The site on this DUF3168 domain-containing protein from Bacillota posed a problem of mixed chemistry. It consisted mostly of loops, in which leucine, proline and phenylalanine side chains lay among carboxylates and backbone groups. A binder had to cover the nonpolar patches while leaving their polar neighbours either paired or in water.

Target sequence: MDAVDLYNNIYSVLANDEDVLNYLGIGASANDLTKEMHLQKRAKPLNIVDHIPLIAFYAPPGGERERGNELVYNTPFRFDIYTNDDVNLAHQIAKRIVALFEGKLMPFQGMENFESKFVTMYESDSGLQNAYCFTVVMQMSVSLDTDDC

Starting minibinder, 93 residues: SKEVIKIALRHIKPAFKIFYDANYDPNVSPEDALKEARKVIKELKKALDKFEKENKDRIESDPEFRDMFYRVRYNSIKRLKRVEREIQKLVNQ

Computed backbone of the complex, before any changes:
Amino acid sequence: MDAVDLYNNIYSVLANDEDVLNYLGIGASANDLTKEMHLQKRAKPLNIVDHIPLIAFYAPPGGERERGNELVYNTPFRFDIYTNDDVNLAHQIAKRIVALFEGKLMPFQGMENFESKFVTMYESDSGLQNAYCFTVVMQMSVSLDTDDC
Amino acid sequence: SKEVIKIALRHIKPAFKIFYDANYDPNVSPEDALKEARKVIKELKKALDKFEKENKDRIESDPEFRDMFYRVRYNSIKRLKRVEREIQKLVNQ
């Protein structure tokens, strides 16, 4: 499995979605640097206060081969949504993330994926006094590409 | 084992490239992409039928190998038919 390709494909979906970009307060015409500040491919986002609202996303532990399907690897994928104490905005972003991925066969570049599935969502500790954090977990399903080994 | 998985992946990869290109390459006709995806499905079925014939003795005598072969056949064909259905949706737009 090529984890870098999965991160980049998920970034592309978020960074090209007008509703996500509008919820982040940057708009559909934001340049690449601005998008990267608000859509961070990591568990511990940088400069949260300066770039809130933002989405930090990464693959936590717990990936495994699909039971009964030798072609598929299932991995959780976590989206941590930080807002400036705006609970409703964080939940709107969460709803949009689920709508983008739930039950969809995404046309990923260089990857053979299967339908993503909603796993859970919950409030997380932001680590900041005036920031709210809400977490969405999706299951992402991809082929193991033995040619890259 | 890995051999039947490799056969499946050699057909799944081009099917997903067809799907990606049909969504994002303006020079790709969805109708042509659908024809190409259907061709890949036929090629996969032929390759798996050939593997089954060449490994008939093992399929008949080894239940674990037999079960794995039919799972891979079922799942790979099912996955490509889902790709065909998604491309069909693009044709219908």

All structures and outcomes described here were computed predictions, and none was measured in an experiment.

The binder met the target through helices 1 and 3. Each mutant was made from the running best, initially the starting design, and compared with it. Substitutions always refer to binder residues.

## Mutant 1: Y20V, E86N

Following Y20V and E86N, the complex showed greatly impaired predicted binding. Y20 in helix 1 had lain against target P107, F108 and Q109, and E86 in helix 3 against target L105. The mutant could not be placed reliably on the target. Valine probably lacked the reach of the aromatic ring, although the effects of the two substitutions were not separated.

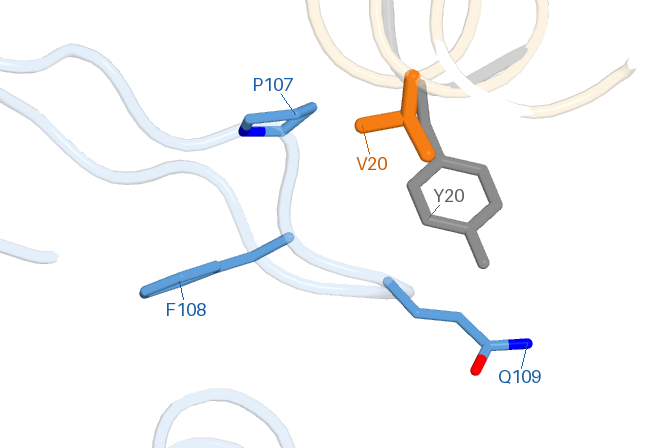
Y20V laid onto the earlier design's pose, with the old side chain gray, the new one orange, and target P107, F108 and Q109 blue. Here and below, any dashes link polar atoms that lie close in one sampled model; the description keeps to bonds found in a majority of the models.

## Mutant 2: K6E, E86L

With K6E and E86L, modelled binding suffered severely. K6 in helix 1 had held no lasting contact, while binder E86 had rested on target L105. Leucine might seem a natural partner there, but no dependable complex emerged. Added negative charge near an acidic site may have contributed, though the contacts did not settle the cause.

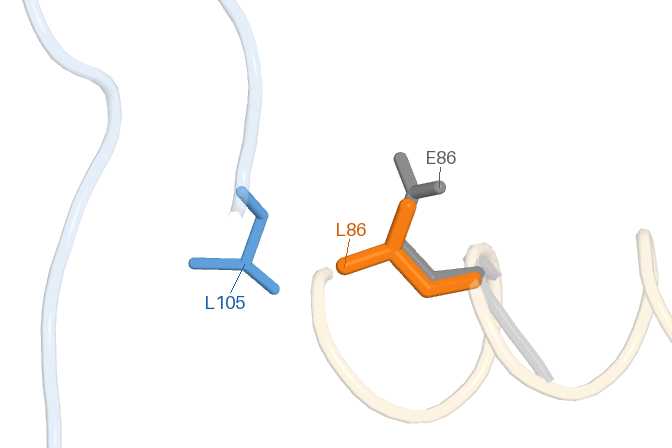
E86L superimposed on the earlier design's pose beside target L105.

## Mutant 3: Y24G, R71K

Once Y24G and R71K were in the sequence, expected affinity was far lower. Y24 in helix 1 had covered target P107, and R71 in helix 3 had touched target G68 and formed a salt bridge with target E70. The mutant's position was uncertain. Glycine removes the ring and tends to loosen helices, while lysine keeps the charge but lacks arginine's broad guanidinium group, so either could have mattered.

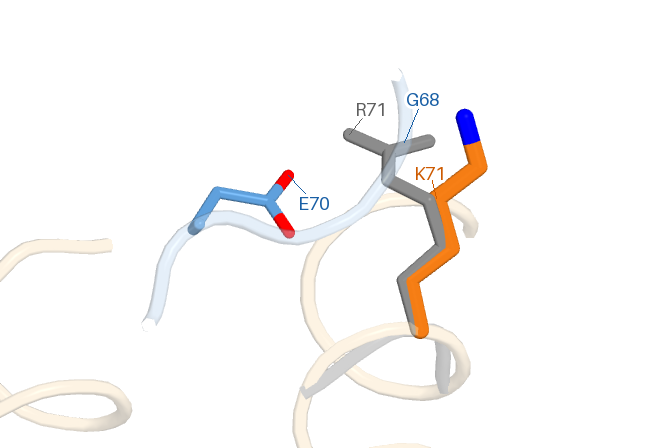
R71K laid onto the earlier design's pose near target G68 and E70.

## Mutant 4: L9D, V72I

The predicted change in binding for L9D and V72I was a decrease. L9 in helix 1 had packed against target L71, whereas D9 touched and hydrogen-bonded to target T146 and sat near the like charge of target E112. In helix 3, I72 lost valine's contact with target E70.

Elsewhere, binder I5 shifted from target E70 to L71, binder A8 left target L71, and binder R71 left target G68. Binder K2 and V83 gained contacts with target C149 and L105, respectively. The gains apparently did not repay the repulsion and lost packing.

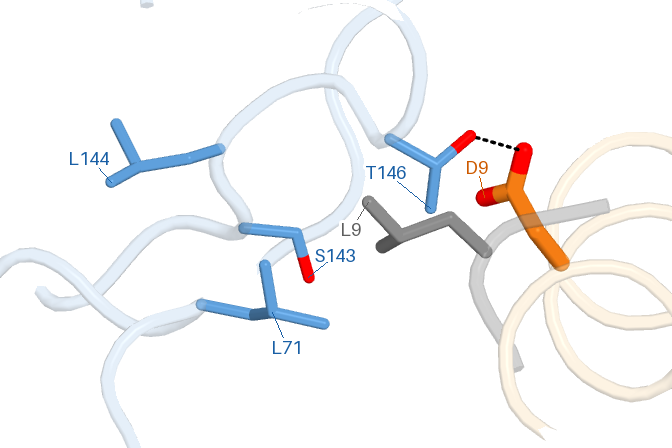
L9D with target L71, S143, L144 and T146.

## Mutant 5: I12N, V72A

Following I12N and V72A, computed binding was sharply impaired. I12 in helix 1 had leaned on target E112, and binder V72 on target E70, but the mutant gave no trustworthy arrangement. Glutamate offers methylene groups for packing as well as a charge, and a polar amide or a small methyl group may have covered them poorly.

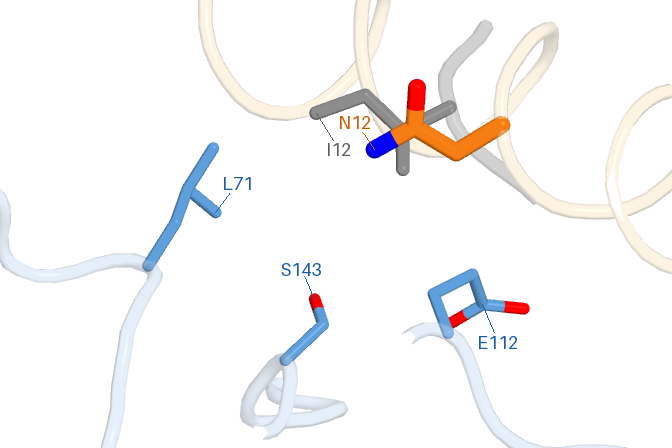
I12N with target L71, E112 and S143.

## Mutant 6: F16Y, S76L

In the case of F16Y and S76L, predicted binding suffered heavily. Y16 in helix 1 kept phenylalanine's contacts with target L105, E112 and N113 and added a hydrogen bond to the N113 backbone. L76 in helix 3, like the serine before it, only grazed target L71. However, binder I5 and V72 lost their packing against target E70, as did binder K13 against target E112. Extra bulk at either substituted position may have displaced the helices, costing more than the new bond supplied.

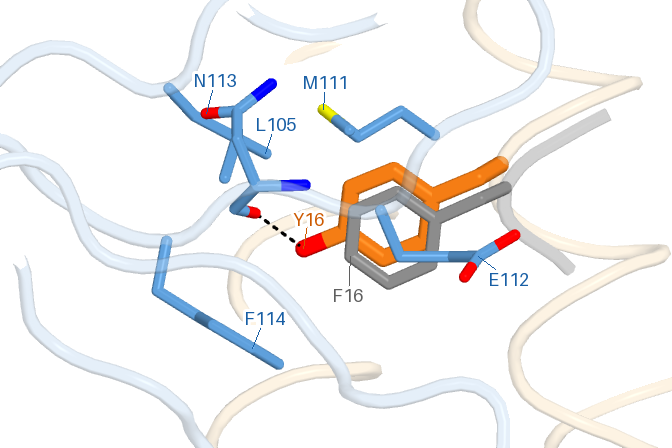
F16Y among target L105, M111, E112, N113 and F114.

## Mutant 7: N23H, Y24N

Once N23H and Y24N were in helix 1, expected affinity was about the same, and neither was kept. H23 retained asparagine's contact with target P107, while N24 only brushed the proline that tyrosine had covered. Binder R79 also lost its hydrogen bond to the backbone of target E112. The ring at position 24 seemed dispensable, unless histidine compensated for it.

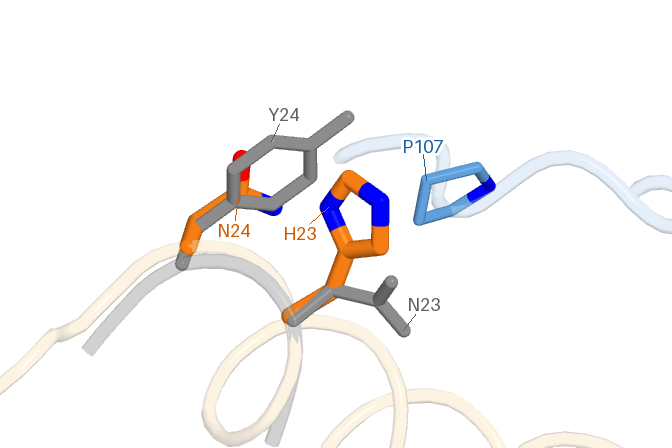
N23H and Y24N beside target P107.

## Mutant 8: F19T, N75L

For F19T and N75L, the computed change in binding was a large decrease. F19 in helix 1 had spanned target L105, M106 and P107. N75 in helix 3 had touched target N69 and hydrogen-bonded to the backbone of target G68. No reliable placement remained. Threonine offers much less nonpolar surface and leucine's side chain cannot form hydrogen bonds, so both were plausible causes.

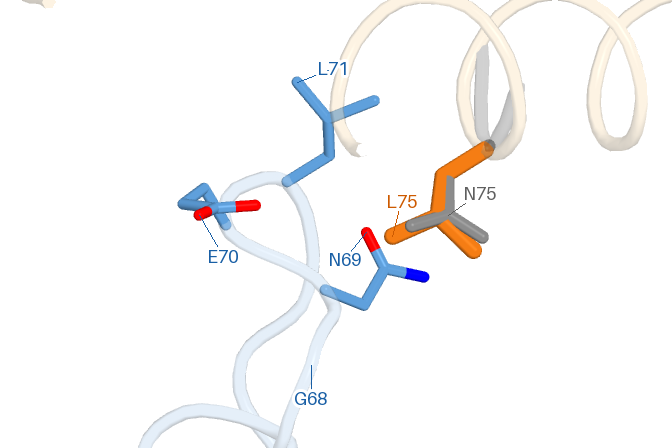
N75L overlaid on the earlier design's pose with target G68, N69, E70 and L71.

## Mutant 9: F16M, R82P

Following F16M and R82P, the complex showed much weaker modelled binding. Binder F16 had sat against target L105, E112 and N113, while R82 in helix 3 had contacted target L105 and formed a salt bridge with target E115. The new contacts could not be assigned with confidence. Proline removed the charge and probably distorted the helix, which left methionine's own effect unknown.

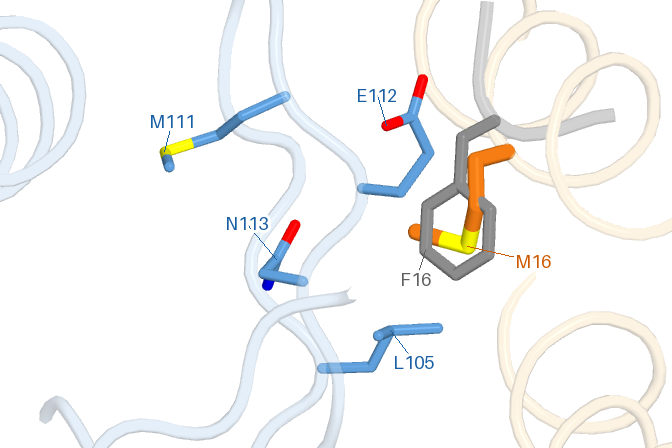
F16M with target L105, M111, E112 and N113.

## Mutant 10: Y20V, R71T

As for Y20V and R71T, predicted binding suffered greatly. These removed the ring that had met target P107, F108 and Q109 and the cation that had paired with target E70, leaving no well-defined complex. Both mutants carrying Y20V fared badly, which suggested a need for the large side chain, although neither tested it alone.

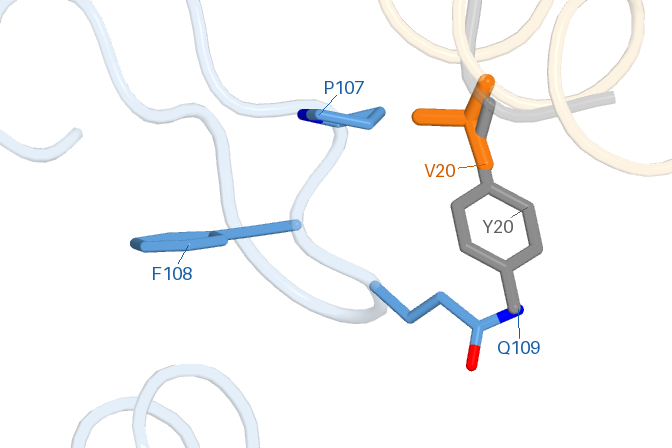
Y20V with target P107, F108 and Q109.

## Mutant 11: Y24F, D49K

Once Y24F and D49K were in place, expected affinity was higher, and this mutant became the running best. Binder F24 packed against target P107 as tyrosine had, and position 49 in helix 2 had no stable target contact before or after. Aromatic faces suit proline rings without needing a hydroxyl, and lysine may have helped by making the binder more positive toward an acidic target. The contacts alone did not explain the gain.

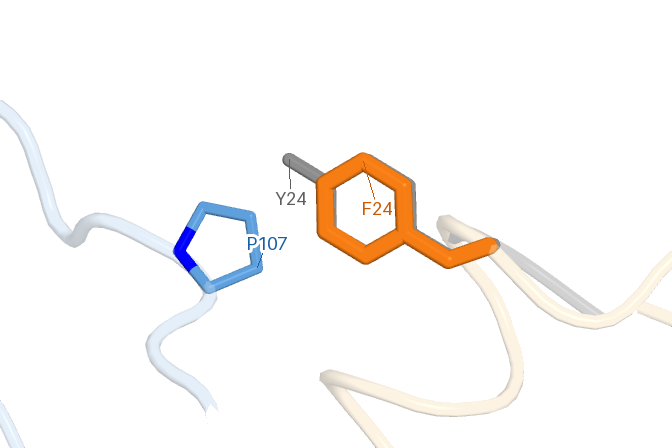
Y24F beside target P107.

## Mutant 12: K2I, R71K

The modelled effect of K2I and R71K was a decrease in binding. K2 in helix 1 had skimmed target C149, and binder R71 had packed against target G68 and E70 with a salt bridge to the latter. Neither replacement held a steady contact, and binder Y20 lost its packing against target P107. Positive charge alone seemed insufficient at position 71, perhaps because lysine lacks arginine's reach and geometry.

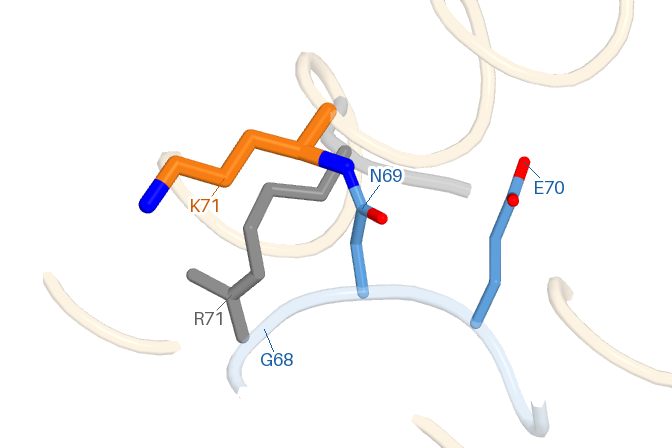
R71K with target G68, N69 and E70.

## Mutant 13: K46E, R79H

Following K46E and R79H, the complex showed improved predicted binding, and both were carried into the running best. Position 46 in helix 2 made no persistent target contact in either form. In the preceding running best, binder R79 had simply packed against target F114. H79 kept that contact and added a hydrogen bond to target N69, although binder I12 and F16 lost packing against target E112 and N113, respectively. A compact ring that both packs and hydrogen-bonds may have suited this spot, but K46E could also have contributed.

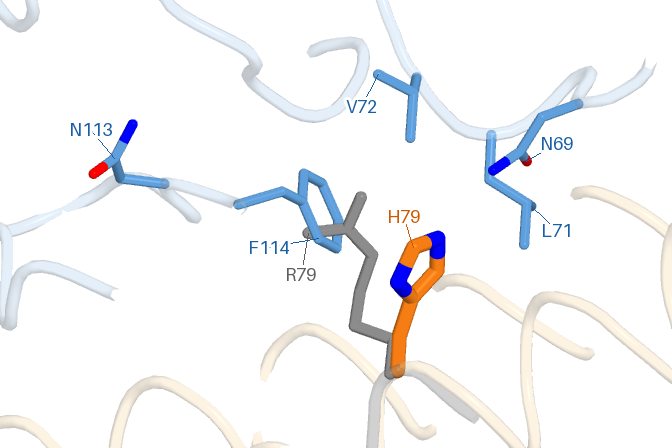
R79H among target N69, L71, V72, N113 and F114.

## Mutant 14: S29K, A33S

With S29K and A33S, computed binding was essentially unaffected, and the running best stood. Neither position 29, in a binder loop, nor position 33, in helix 2, engaged the target steadily before or after, which fitted the neutral result.

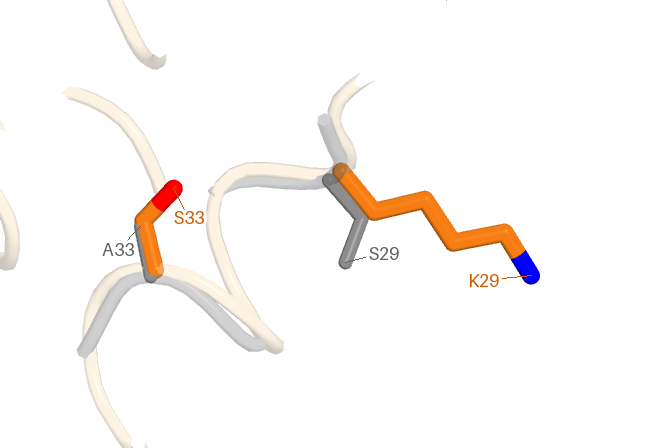
S29K and A33S, with no target residue near enough to be drawn.

## Mutant 15: K6Y, H79L

Once K6Y and H79L were introduced, predicted affinity was lower. Binder Y6 touched target C149, as lysine did in the running best. L79 kept histidine's packing against target F114 but lost the hydrogen bond to target N69. This suggested that nonpolar packing was only part of histidine's contribution, though a cost from K6Y was not excluded.

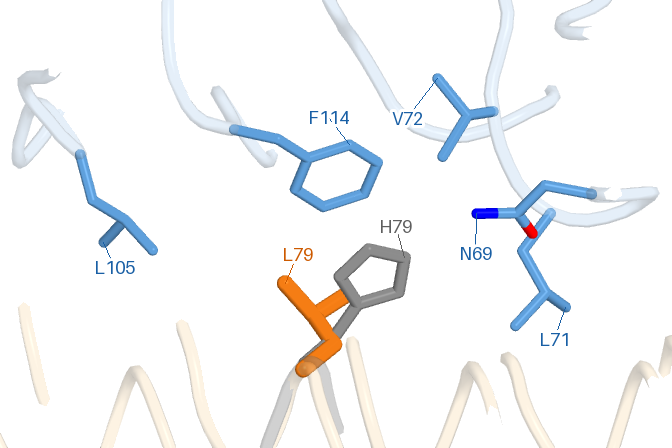
H79L with target N69, L71, V72, L105 and F114.

## Mutant 16: I5H, I12V

For I5H and I12V, the expected change in binding was a decrease. In helix 1, I5 had rested on target E70, whereas H5 met target L71. I12 had lightly touched target L71, E112 and F114, and the shorter V12 grazed only E112. Binder V72 also lost contact with target E70, so poorer packing around that glutamate was a possible cause.

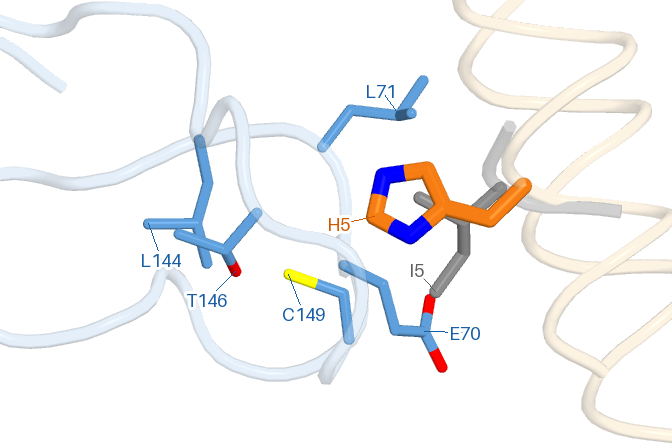
I5H with target E70, L71, L144, T146 and C149.

## Mutant 17: H79Q, R82H

Following H79Q and R82H, modelled binding was impaired. Binder Q79 still packed against target F114 but hydrogen-bonded to the backbone of target N113 instead of to N69. Binder H82 touched target L105 and E115, without arginine's salt bridge to E115 or its hydrogen bond to the backbone of target G103. Binder K2 and F16 gained contacts with target C149 and N113, respectively, while binder Y20 lost target P107. The forfeited polar interactions probably outweighed these gains.

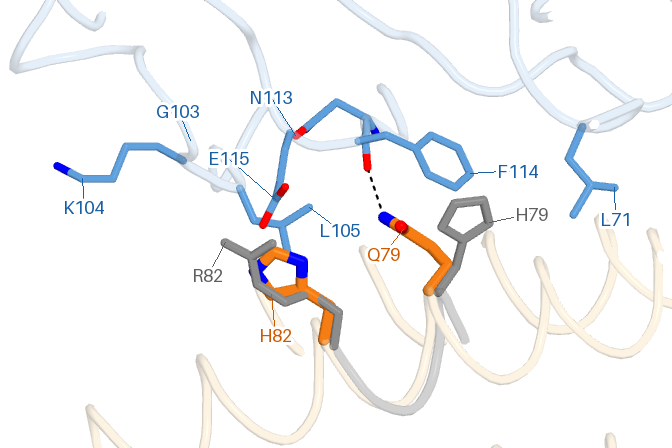
R82H and H79Q with target residues including G103, L105, N113, F114 and E115.

## The final design

The overall best was mutant 13, which carried Y24F, K46E, D49K and R79H and was predicted to bind far better than the starting design, with a confidently modelled interface.

Final sequence: SKEVIKIALRHIKPAFKIFYDANFDPNVSPEDALKEARKVIKELKEALKKFEKENKDRIESDPEFRDMFYRVRYNSIKHLKRVEREIQKLVNQ

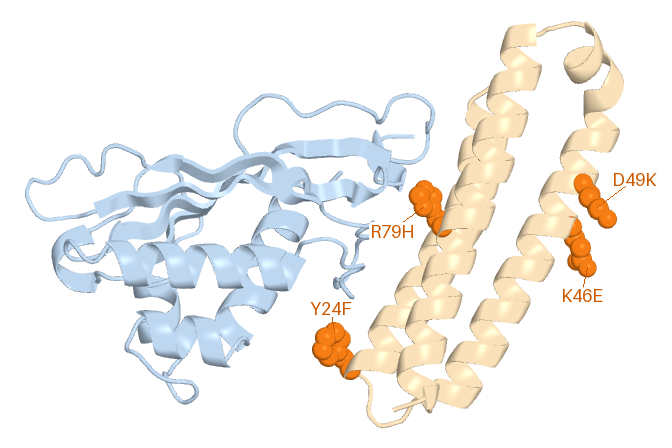
The whole final complex, with the target pale blue, the binder pale orange, and side chains that differ from the start as orange spheres.

## What the predictions favored

Because substitutions came in pairs, the preferences at single positions remained inferences. On binder helix 1, the predictions favored a largely nonpolar face, with I5, A8 and L9 against target E70 and L71. The aromatic rings of binder F16, F19, Y20 and F24 covered the target loop from L105 to F114, with position 24 appearing the most tolerant. Alongside them, binder K13 paired with target E112.

On helix 3, they favored polar side chains of the appropriate reach: arginine at 71 and 82 for target E70 and E115, asparagine at 75 for the backbone of target G68, and histidine at 79 for target N69 and F114. Binder V72 and E86 supplied packing against target E70 and L105, respectively.

The predictions disfavored mutants that replaced the rings at binder positions 16, 19 or 20, shortened the salt-bridging arginines, put a carboxylate near target E112, or introduced glycine or proline into the contacting helices. An added hydrogen bond was not enough when the packing around target E70 was lost.